Reshaping a minibinder against a bacterial thioesterase

The surface that this binder covered on its target, a bacterial thioesterase, was a patch of nonpolar strand residues bordered by arginines. A helix ran along one side, and the loop at the start of the target chain lay on the other. The binder, 89 residues long, reached this surface mainly with its second and third helices and the loop between them.

Target sequence: MKDTLAPGLKHSFAYKVPATKTVPHLYEESPELQAMPEVFATAFMIGLMEWTCVQLLAPHLDEGEGSVGVHVDVSHTAATPPGLTVTVEAECIEVRGPRAKFRLRAHDGVDEIGAGIHDRFIVAWNRFERGLAPKRDRSLDARPDKSFEEAPA

Starting binder sequence: QKLSEDELYDLLAEYTRDLGFSEEDIEDVWIYLRILDGGLGDLDYEDFLDAMEEVVEEYLYYKRKNERRSRRSSDDDSSDSKRRRFVFV

Folding the sequences together gives this model.
Amino acid sequence: MKDTLAPGLKHSFAYKVPATKTVPHLYEESPELQAMPEVFATAFMIGLMEWTCVQLLAPHLDEGEGSVGVHVDVSHTAATPPGLTVTVEAECIEVRGPRAKFRLRAHDGVDEIGAGIHDRFIVAWNRFERGLAPKRDRSLDARPDKSFEEAPA
Amino acid sequence: QKLSEDELYDLLAEYTRDLGFSEEDIEDVWIYLRILDGGLGDLDYEDFLDAMEEVVEEYLYYKRKNERRSRRSSDDDSSDSKRRRFVFV
């Protein structure tokens, strides 16, 4: 990370909510969610907050670095129909080692719709990918007990 | 022999306490280790120690960087303000 990554950094990001970021679109296999009103889903608001923090961090990271989310403590307090623009305001309020903490607020031009705290760890992507490989290999083997049987004498 | 998640945490906590880490830093290093190394419970003891040591060094790299930045900023502000005031007041 660069010397410029410090508490006090701020970023604002505006996003027009599309119909595809509403509750019925969270899980295509869920009849329960598909029966709900078409409003900006809490999970997509959290994703937008993460995206805003990623944008805030980008000019302060070294080449090959990124970040991964590790904590979310936010409230979603008003519904937003598709077609409105949600603005997320993020402030970096703490940097401890590779961990950055952000204060977040979101509004849809009518109401404040969410607020809270989000934490991200700075990572080198090649190091992150290396550590993910054991789990990715395990997911390609759909049978946990079969990996040994592929080598009979 | 595979160690439980609690046993792996205890090894990390002991190692980091010996290095003088705060309890808050120990918790963050544990999270960082789990992010950077998937499937820790499947590693043998020696591979776990290697992963743990590498992640601790990565954590310390960033922590030292933050400490140097914080100290430099504080010193610069205090020094320059005092000198200018005495000369031009």
């Amino acid at each position: 990370m660069k010397d410029t990554l410090a508490p006090g950094l701020k970023h604002s990001f505006a996003y027009k909510v599309p119909a595809t970021k509403t509750v019925p679109h969270l899980y295509e296999e869920s009849p329960e969610l598909q029966a709900m009103p078409e409003v900006f889903a809490t999970a997509f608001m959290i994703g937008l907050m993460e995206w805003t923090c990623v944008q805030l961090l980008a000019p302060h990271l070294d080449e090959g670095e990124g970040s991964v989310g590790v904590h979310v403590d936010v409230s979603h307090t008003a519904a937003t129909p598709p077609g409105l623009t949600v603005t997320v305001e993020a402030e970096c309020i703490e940097v401890r080692g590779p961990r950055a903490k952000f204060r977040l607020r979101a509004h849809d031009g009518v109401d404040e719709i969410g607020a809270g705290i989000h934490d991200r760890f700075i990572v080198a992507w090649n190091r992150f990918e290396r550590g993910l490989a054991p789990k990715r290999d395990r997911s390609l083997d759909a049978r946990p007990d079969k990996s040994f049987e592929e080598a009979p004498a | 022999q595979k160690l439980s998640e609690d046993e792996l945490y205890d090894l990390l906590a002991e190692y980091t306490r010996d290095l003088g880490f705060s309890e808050e830093d120990i918790e963050d290093v544990w999270i960082y280790l789990r992010i950077l190394d998937g499937g820790l419970g499947d590693l043998d003891y020696e591979d776990f120690l290697d992963a743990m040591e590498e992640v601790v060094e990565e954590y310390l790299y960033y922590k030292r960087k933050n400490e140097r930045r914080s100290r430099r900023s504080s010193d610069d502000d205090s020094s320059d303000s005092k000198r200018r005031r005495f000369v031009f007041v």

All structures and outcomes here were computed, not measured, so real binding may differ. Each variant was built on the best design so far, called the working design, and compared with it. Replacements always refer to the binder.

The first variant combined D25T, D37Q, V55E and R69I, and was predicted to be harmful. In the binder's loop, Q37 gave up the aspartate's salt bridge to target R127, although E55 formed a new one. On helix 3, I69 still touched target D3 but lost A6 and the hydrogen bond to the L5 backbone. Backbone hydrogen bonds from binder L36 and G38 also disappeared, so the new salt bridge may have been too little compensation.

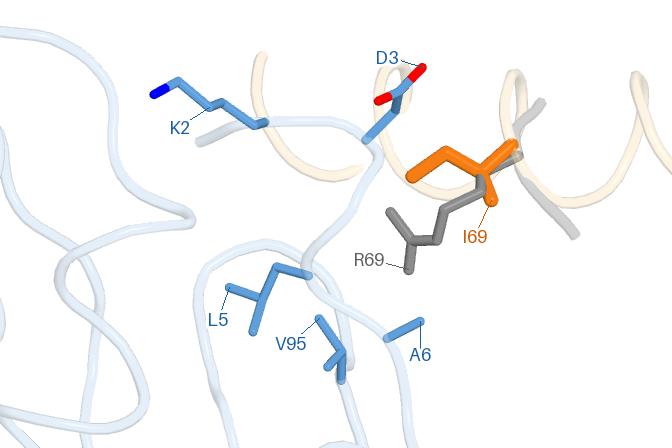
R69I near target D3, L5 and A6, with the old side chain gray, the new one orange and target residues blue. Dashes in these pictures mark polar contacts in a single prediction; the text follows the consensus of the predictions, so the two can differ.

I35Y, L36Y and D37L together were predicted to be very harmful. On helix 2, I35 had rested against target V68, V70, F121 and F128, and L36 against V123 and R127. The variant could not be placed reliably on the target. The tyrosines may have been too bulky here, and leucine could not replace the charge of D37.

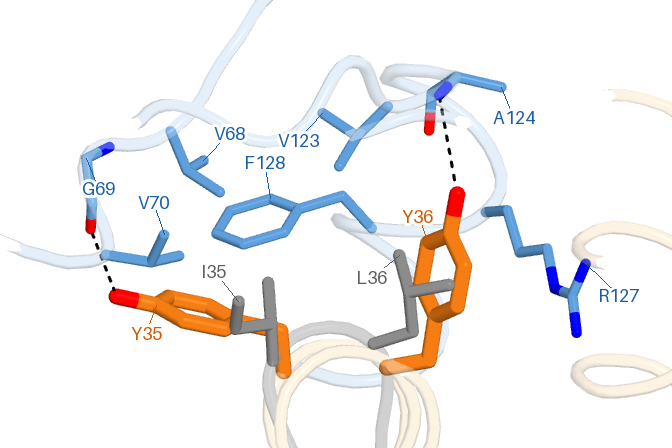
I35Y and L36Y beside target V68, V70, V123, R127 and F128.

Next came D28Y, Y62T, N66T and R69V, a set predicted to be harmful. Y28 lay against target R96 and R99 and hydrogen-bonded to R99, but the aspartate's salt bridges were gone. The shorter T62 no longer reached target I122 or E65, while T66 and V69 lost hydrogen bonds to the backbone of target G97 and L5. The new nonpolar contacts apparently did not repay these losses.

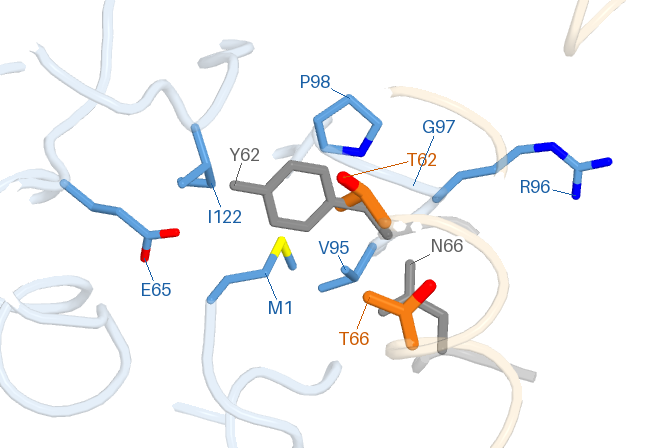
Y62T and N66T near target M1, E65, V95, G97, P98 and I122.

The prediction for E24D, D28E, I31M and Y32T, all on helix 2, was very harmful. The original acids had paired with target R96 and R99, I31 had covered V70 and F121, and Y32 had lain on P98 and F121. No dependable binding position emerged. Altering the reach of the acids while removing an aromatic ring may have spoiled the fit.

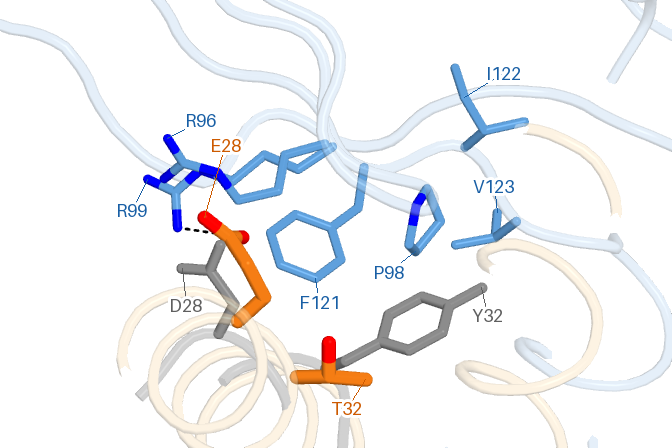
D28E and Y32T beside target R96, P98, R99, F121 and I122.

A variant carrying I35P, G38S, E54D and R72I was also predicted to be very harmful. Its placement was too uncertain to describe new contacts. Proline tends to disrupt a helix, which made I35P a reasonable suspect. However, E54D also shortened an acid that had reached target R127 and R130, and R72I removed the charge paired with target D3.

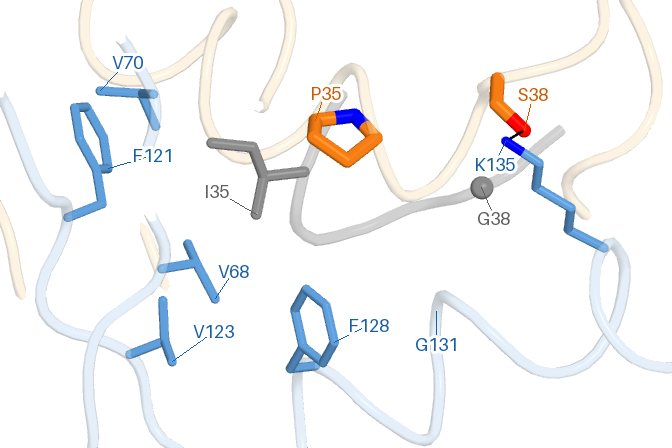
I35P and G38S near target V68, V70, F121, F128 and G131.

I35V, V55T, K63V and V87L were predicted to be helpful, and this variant became the working design. The smaller V35 stayed against target V68 and F128 but let go of V70 and F121. Positions 55 and 63 only grazed the target before and after, and position 87 made no lasting contact. The contacts did not explain the gain, and no single replacement could be credited.

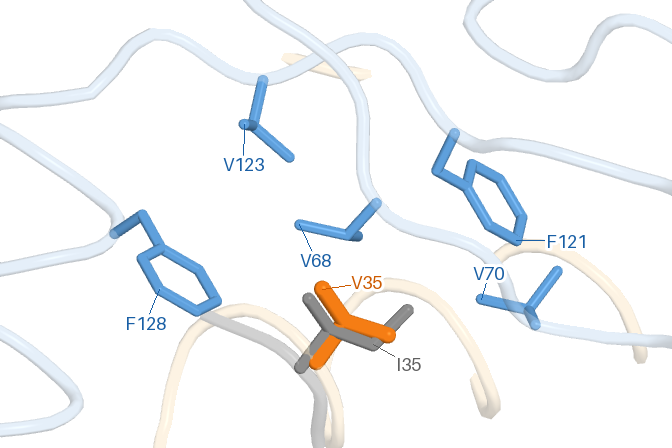
I35V among target V68, V70, F121 and F128.

The combination of V35F, E54Q, K65R and R69I was predicted to be harmful. F35 reached target V70 but lost F128, and the neutral Q54 could not keep the salt bridges to R127 and R130. Binder R65 gained contact with target M1 and K2, including a backbone hydrogen bond, while I69 again lost L5 and A6. Giving up an acid that faced arginines was one plausible cost.

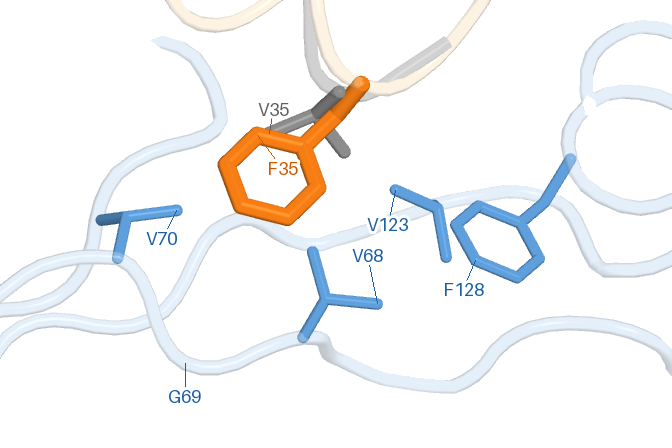
V35F beside target V68, V70 and F128.

With E24D, I31Q, Y32V and D42N, the predicted effect was very harmful. The replacements shortened the acid facing target R96, put a polar amide where isoleucine had covered V70 and F121, removed the ring lying on P98, and neutralized the partner of R138. Any of these could have contributed, and the binder had no convincing position on the target.

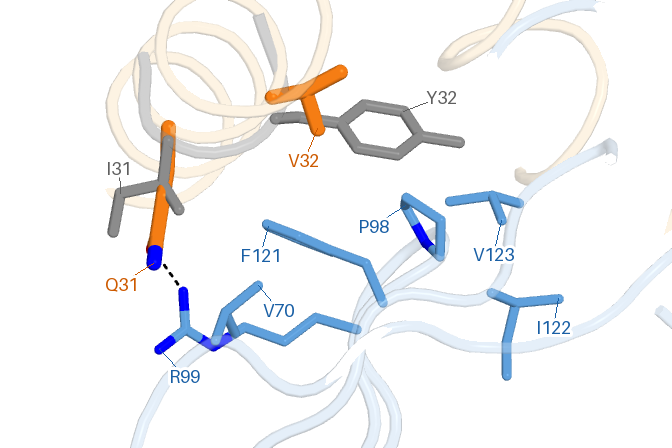
I31Q and Y32V near target V70, P98, F121 and I122.

K82E, made alone, was predicted to be harmless, leaving the outcome about the same. Neither side chain at this helix 4 position kept contact with the target, which probably explained why reversing the charge mattered so little. It was not carried forward.

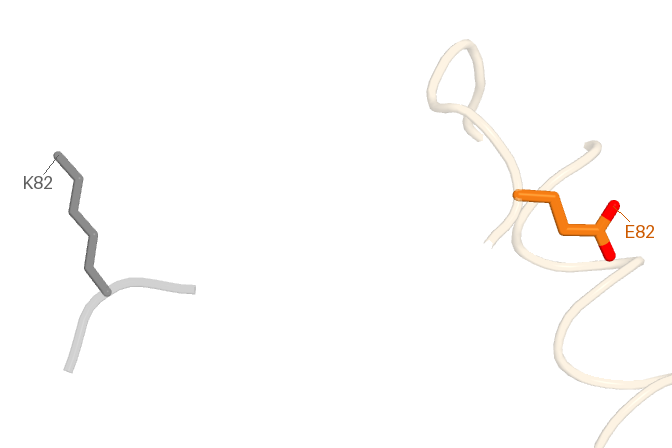
K82E, with the old binder laid onto the new pose and no target residue close enough to draw.

Y62F, N66H, R72K and F88L made a variant predicted to be harmful. F62 kept the ring's contacts with target M1, G97, P98 and I122, but lacked the hydroxyl that had hydrogen-bonded to target E65. H66 lost the hydrogen bond to the G97 backbone. Since K72 preserved the salt bridge to target D3 and position 88 stayed off the interface, the missing hydrogen bonds were the likelier cause.

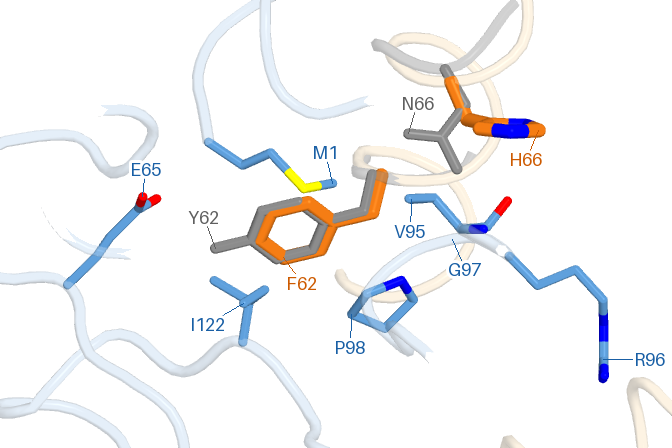
Y62F and N66H near target M1, E65, G97, P98 and I122.

D25E, L36M and Y62L were together predicted to be very harmful. E25 lost the salt bridge that D25 made with target R96 in the working design, and binder D28 slipped off F121. M36 kept the leucine's contacts and added target F128. L62 lost target I122 and E65, suggesting that a nonpolar side chain alone could not stand in for tyrosine.

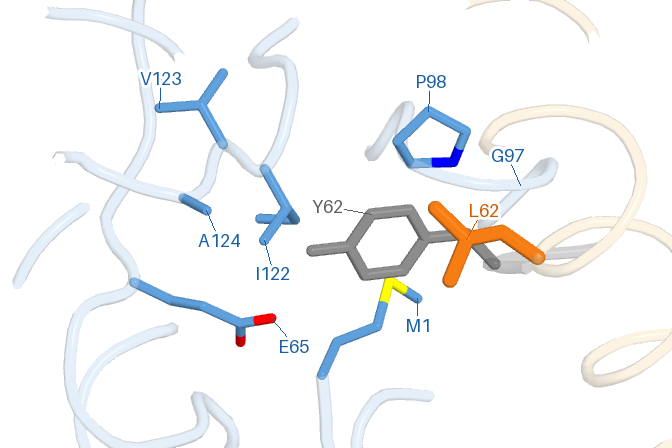
Y62L beside target M1, E65, G97, P98 and I122.

For D25N, E54Q and Y62K, the prediction was again very harmful. The amides gave up salt bridges to target R96, R127 and R130. K62 touched only target G97 and P98 and did not pair with E65, despite its opposite charge. Binder R69 gained a salt bridge to target D3, which seemed small recompense for losing the acids and the ring.

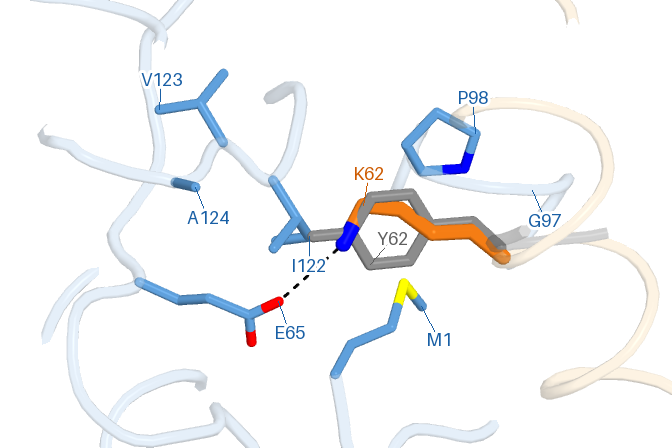
Y62K beside target M1, E65, G97, P98 and I122.

The single replacement K65I was predicted to be helpful, and it joined the working design. The lysine on helix 3 had only brushed target M1 and D62, whereas isoleucine settled against M1 and D3. The gain belonged to this replacement, perhaps because a compact nonpolar side chain suited the neighboring methionine better than a flexible, charged one.

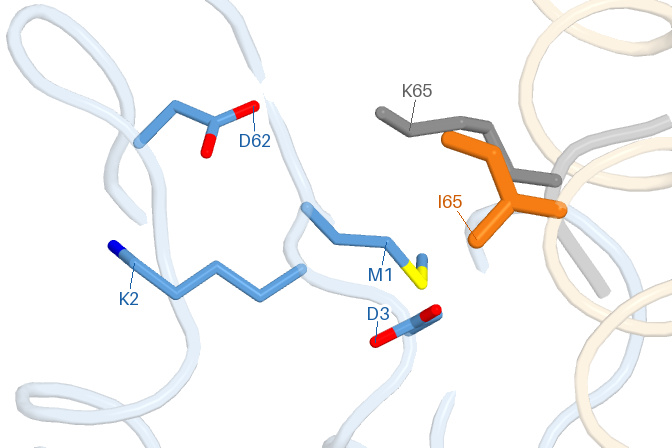
K65I near target M1, K2, D3 and D62.

Y32F, G38T, E58Y and V63A were predicted to be harmful as a group. F32 still lay on target P98 and F121 but could not hydrogen-bond to the I122 backbone. Y58 exchanged a salt bridge with target R127 for a hydrogen bond to the A124 backbone. T38 added contacts with target G131, L132 and K135, and position 63 remained marginal. The lost hydroxyl and charge may have outweighed the additions.

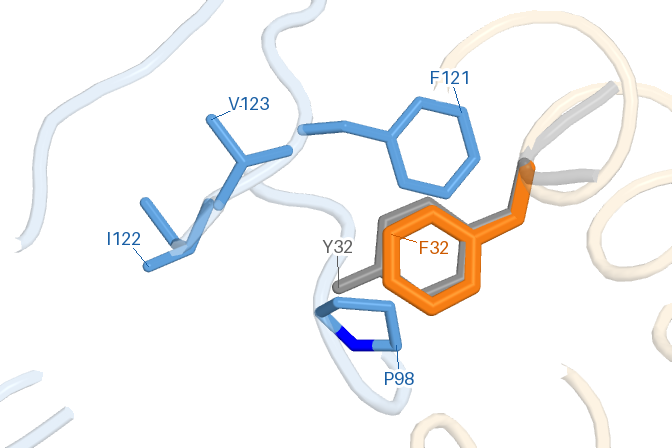
Y32F beside target P98, F121, I122 and V123.

A variant with D25E, I31L and G38P was predicted to be helpful and took over as the working design. L31 covered target V70 and F121 as isoleucine had. In the loop, P38 traded a backbone hydrogen bond for close contact with target G131 and L132, and binder D42 came to rest against R138. Proline may have steadied the loop, though it was not tested alone. E25 again lost target R96, and D28 again left F121, so those changes were unlikely to explain the earlier setback with D25E by themselves.

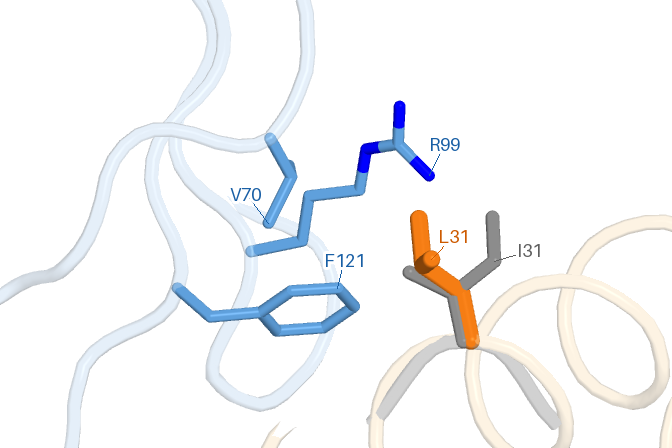
I31L near target V70, R99 and F121.

G39D, L40V and R69Y were predicted to be harmless, with no clear change, and were not kept. D39 gained a salt bridge to target R138 and a hydrogen bond to the K135 backbone, while binder D42 lost its packing against R138. Y69 kept target A6 but lost D3 and L5, and V40 stayed off the interface. The gains and losses may have canceled.

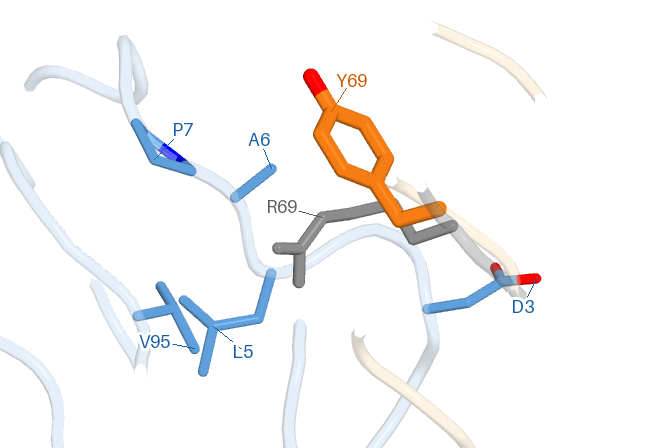
R69Y near target D3, L5, A6 and P7.

The best design overall therefore carried D25E, I31L, I35V, G38P, V55T, K63V, K65I and V87L. It was predicted to be far better than the start, with a confidently modelled interface.

Final binder sequence: QKLSEDELYDLLAEYTRDLGFSEEEIEDVWLYLRVLDPGLGDLDYEDFLDAMEETVEEYLYYVRINERRSRRSSDDDSSDSKRRRFLFV

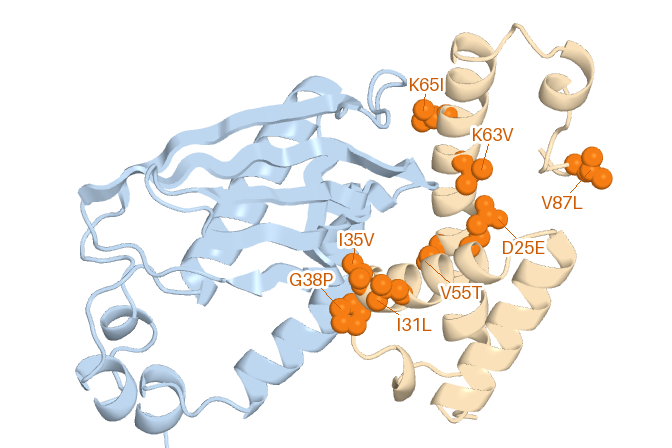
The final complex, with the target pale blue, the binder pale orange and side chains that differ from the start shown as orange spheres.

For this target, the predictions favored modest aliphatic side chains at binder positions 31, 35 and 36, covering target V70, F121, V123 and F128. Around them, they favored acids at binder 24 and 28 for target R96 and R99, at 37, 54 and 58 for R127 and R130, and at 42 for R138. Tyrosines at binder 32 and 62 offered both rings to lie on target P98 and hydroxyls to reach the I122 backbone and E65.

At the edges, the predictions favored isoleucine at binder 65 against target M1, and accommodated proline at 38. Binder N66 and R69 supplied hydrogen bonds to the target backbone, and a positive charge at 72 paired with target D3. They disfavored variants that put an aromatic ring or proline at 35, replaced either tyrosine, or neutralized the acids facing R127, although these warnings all came from replacements made in groups.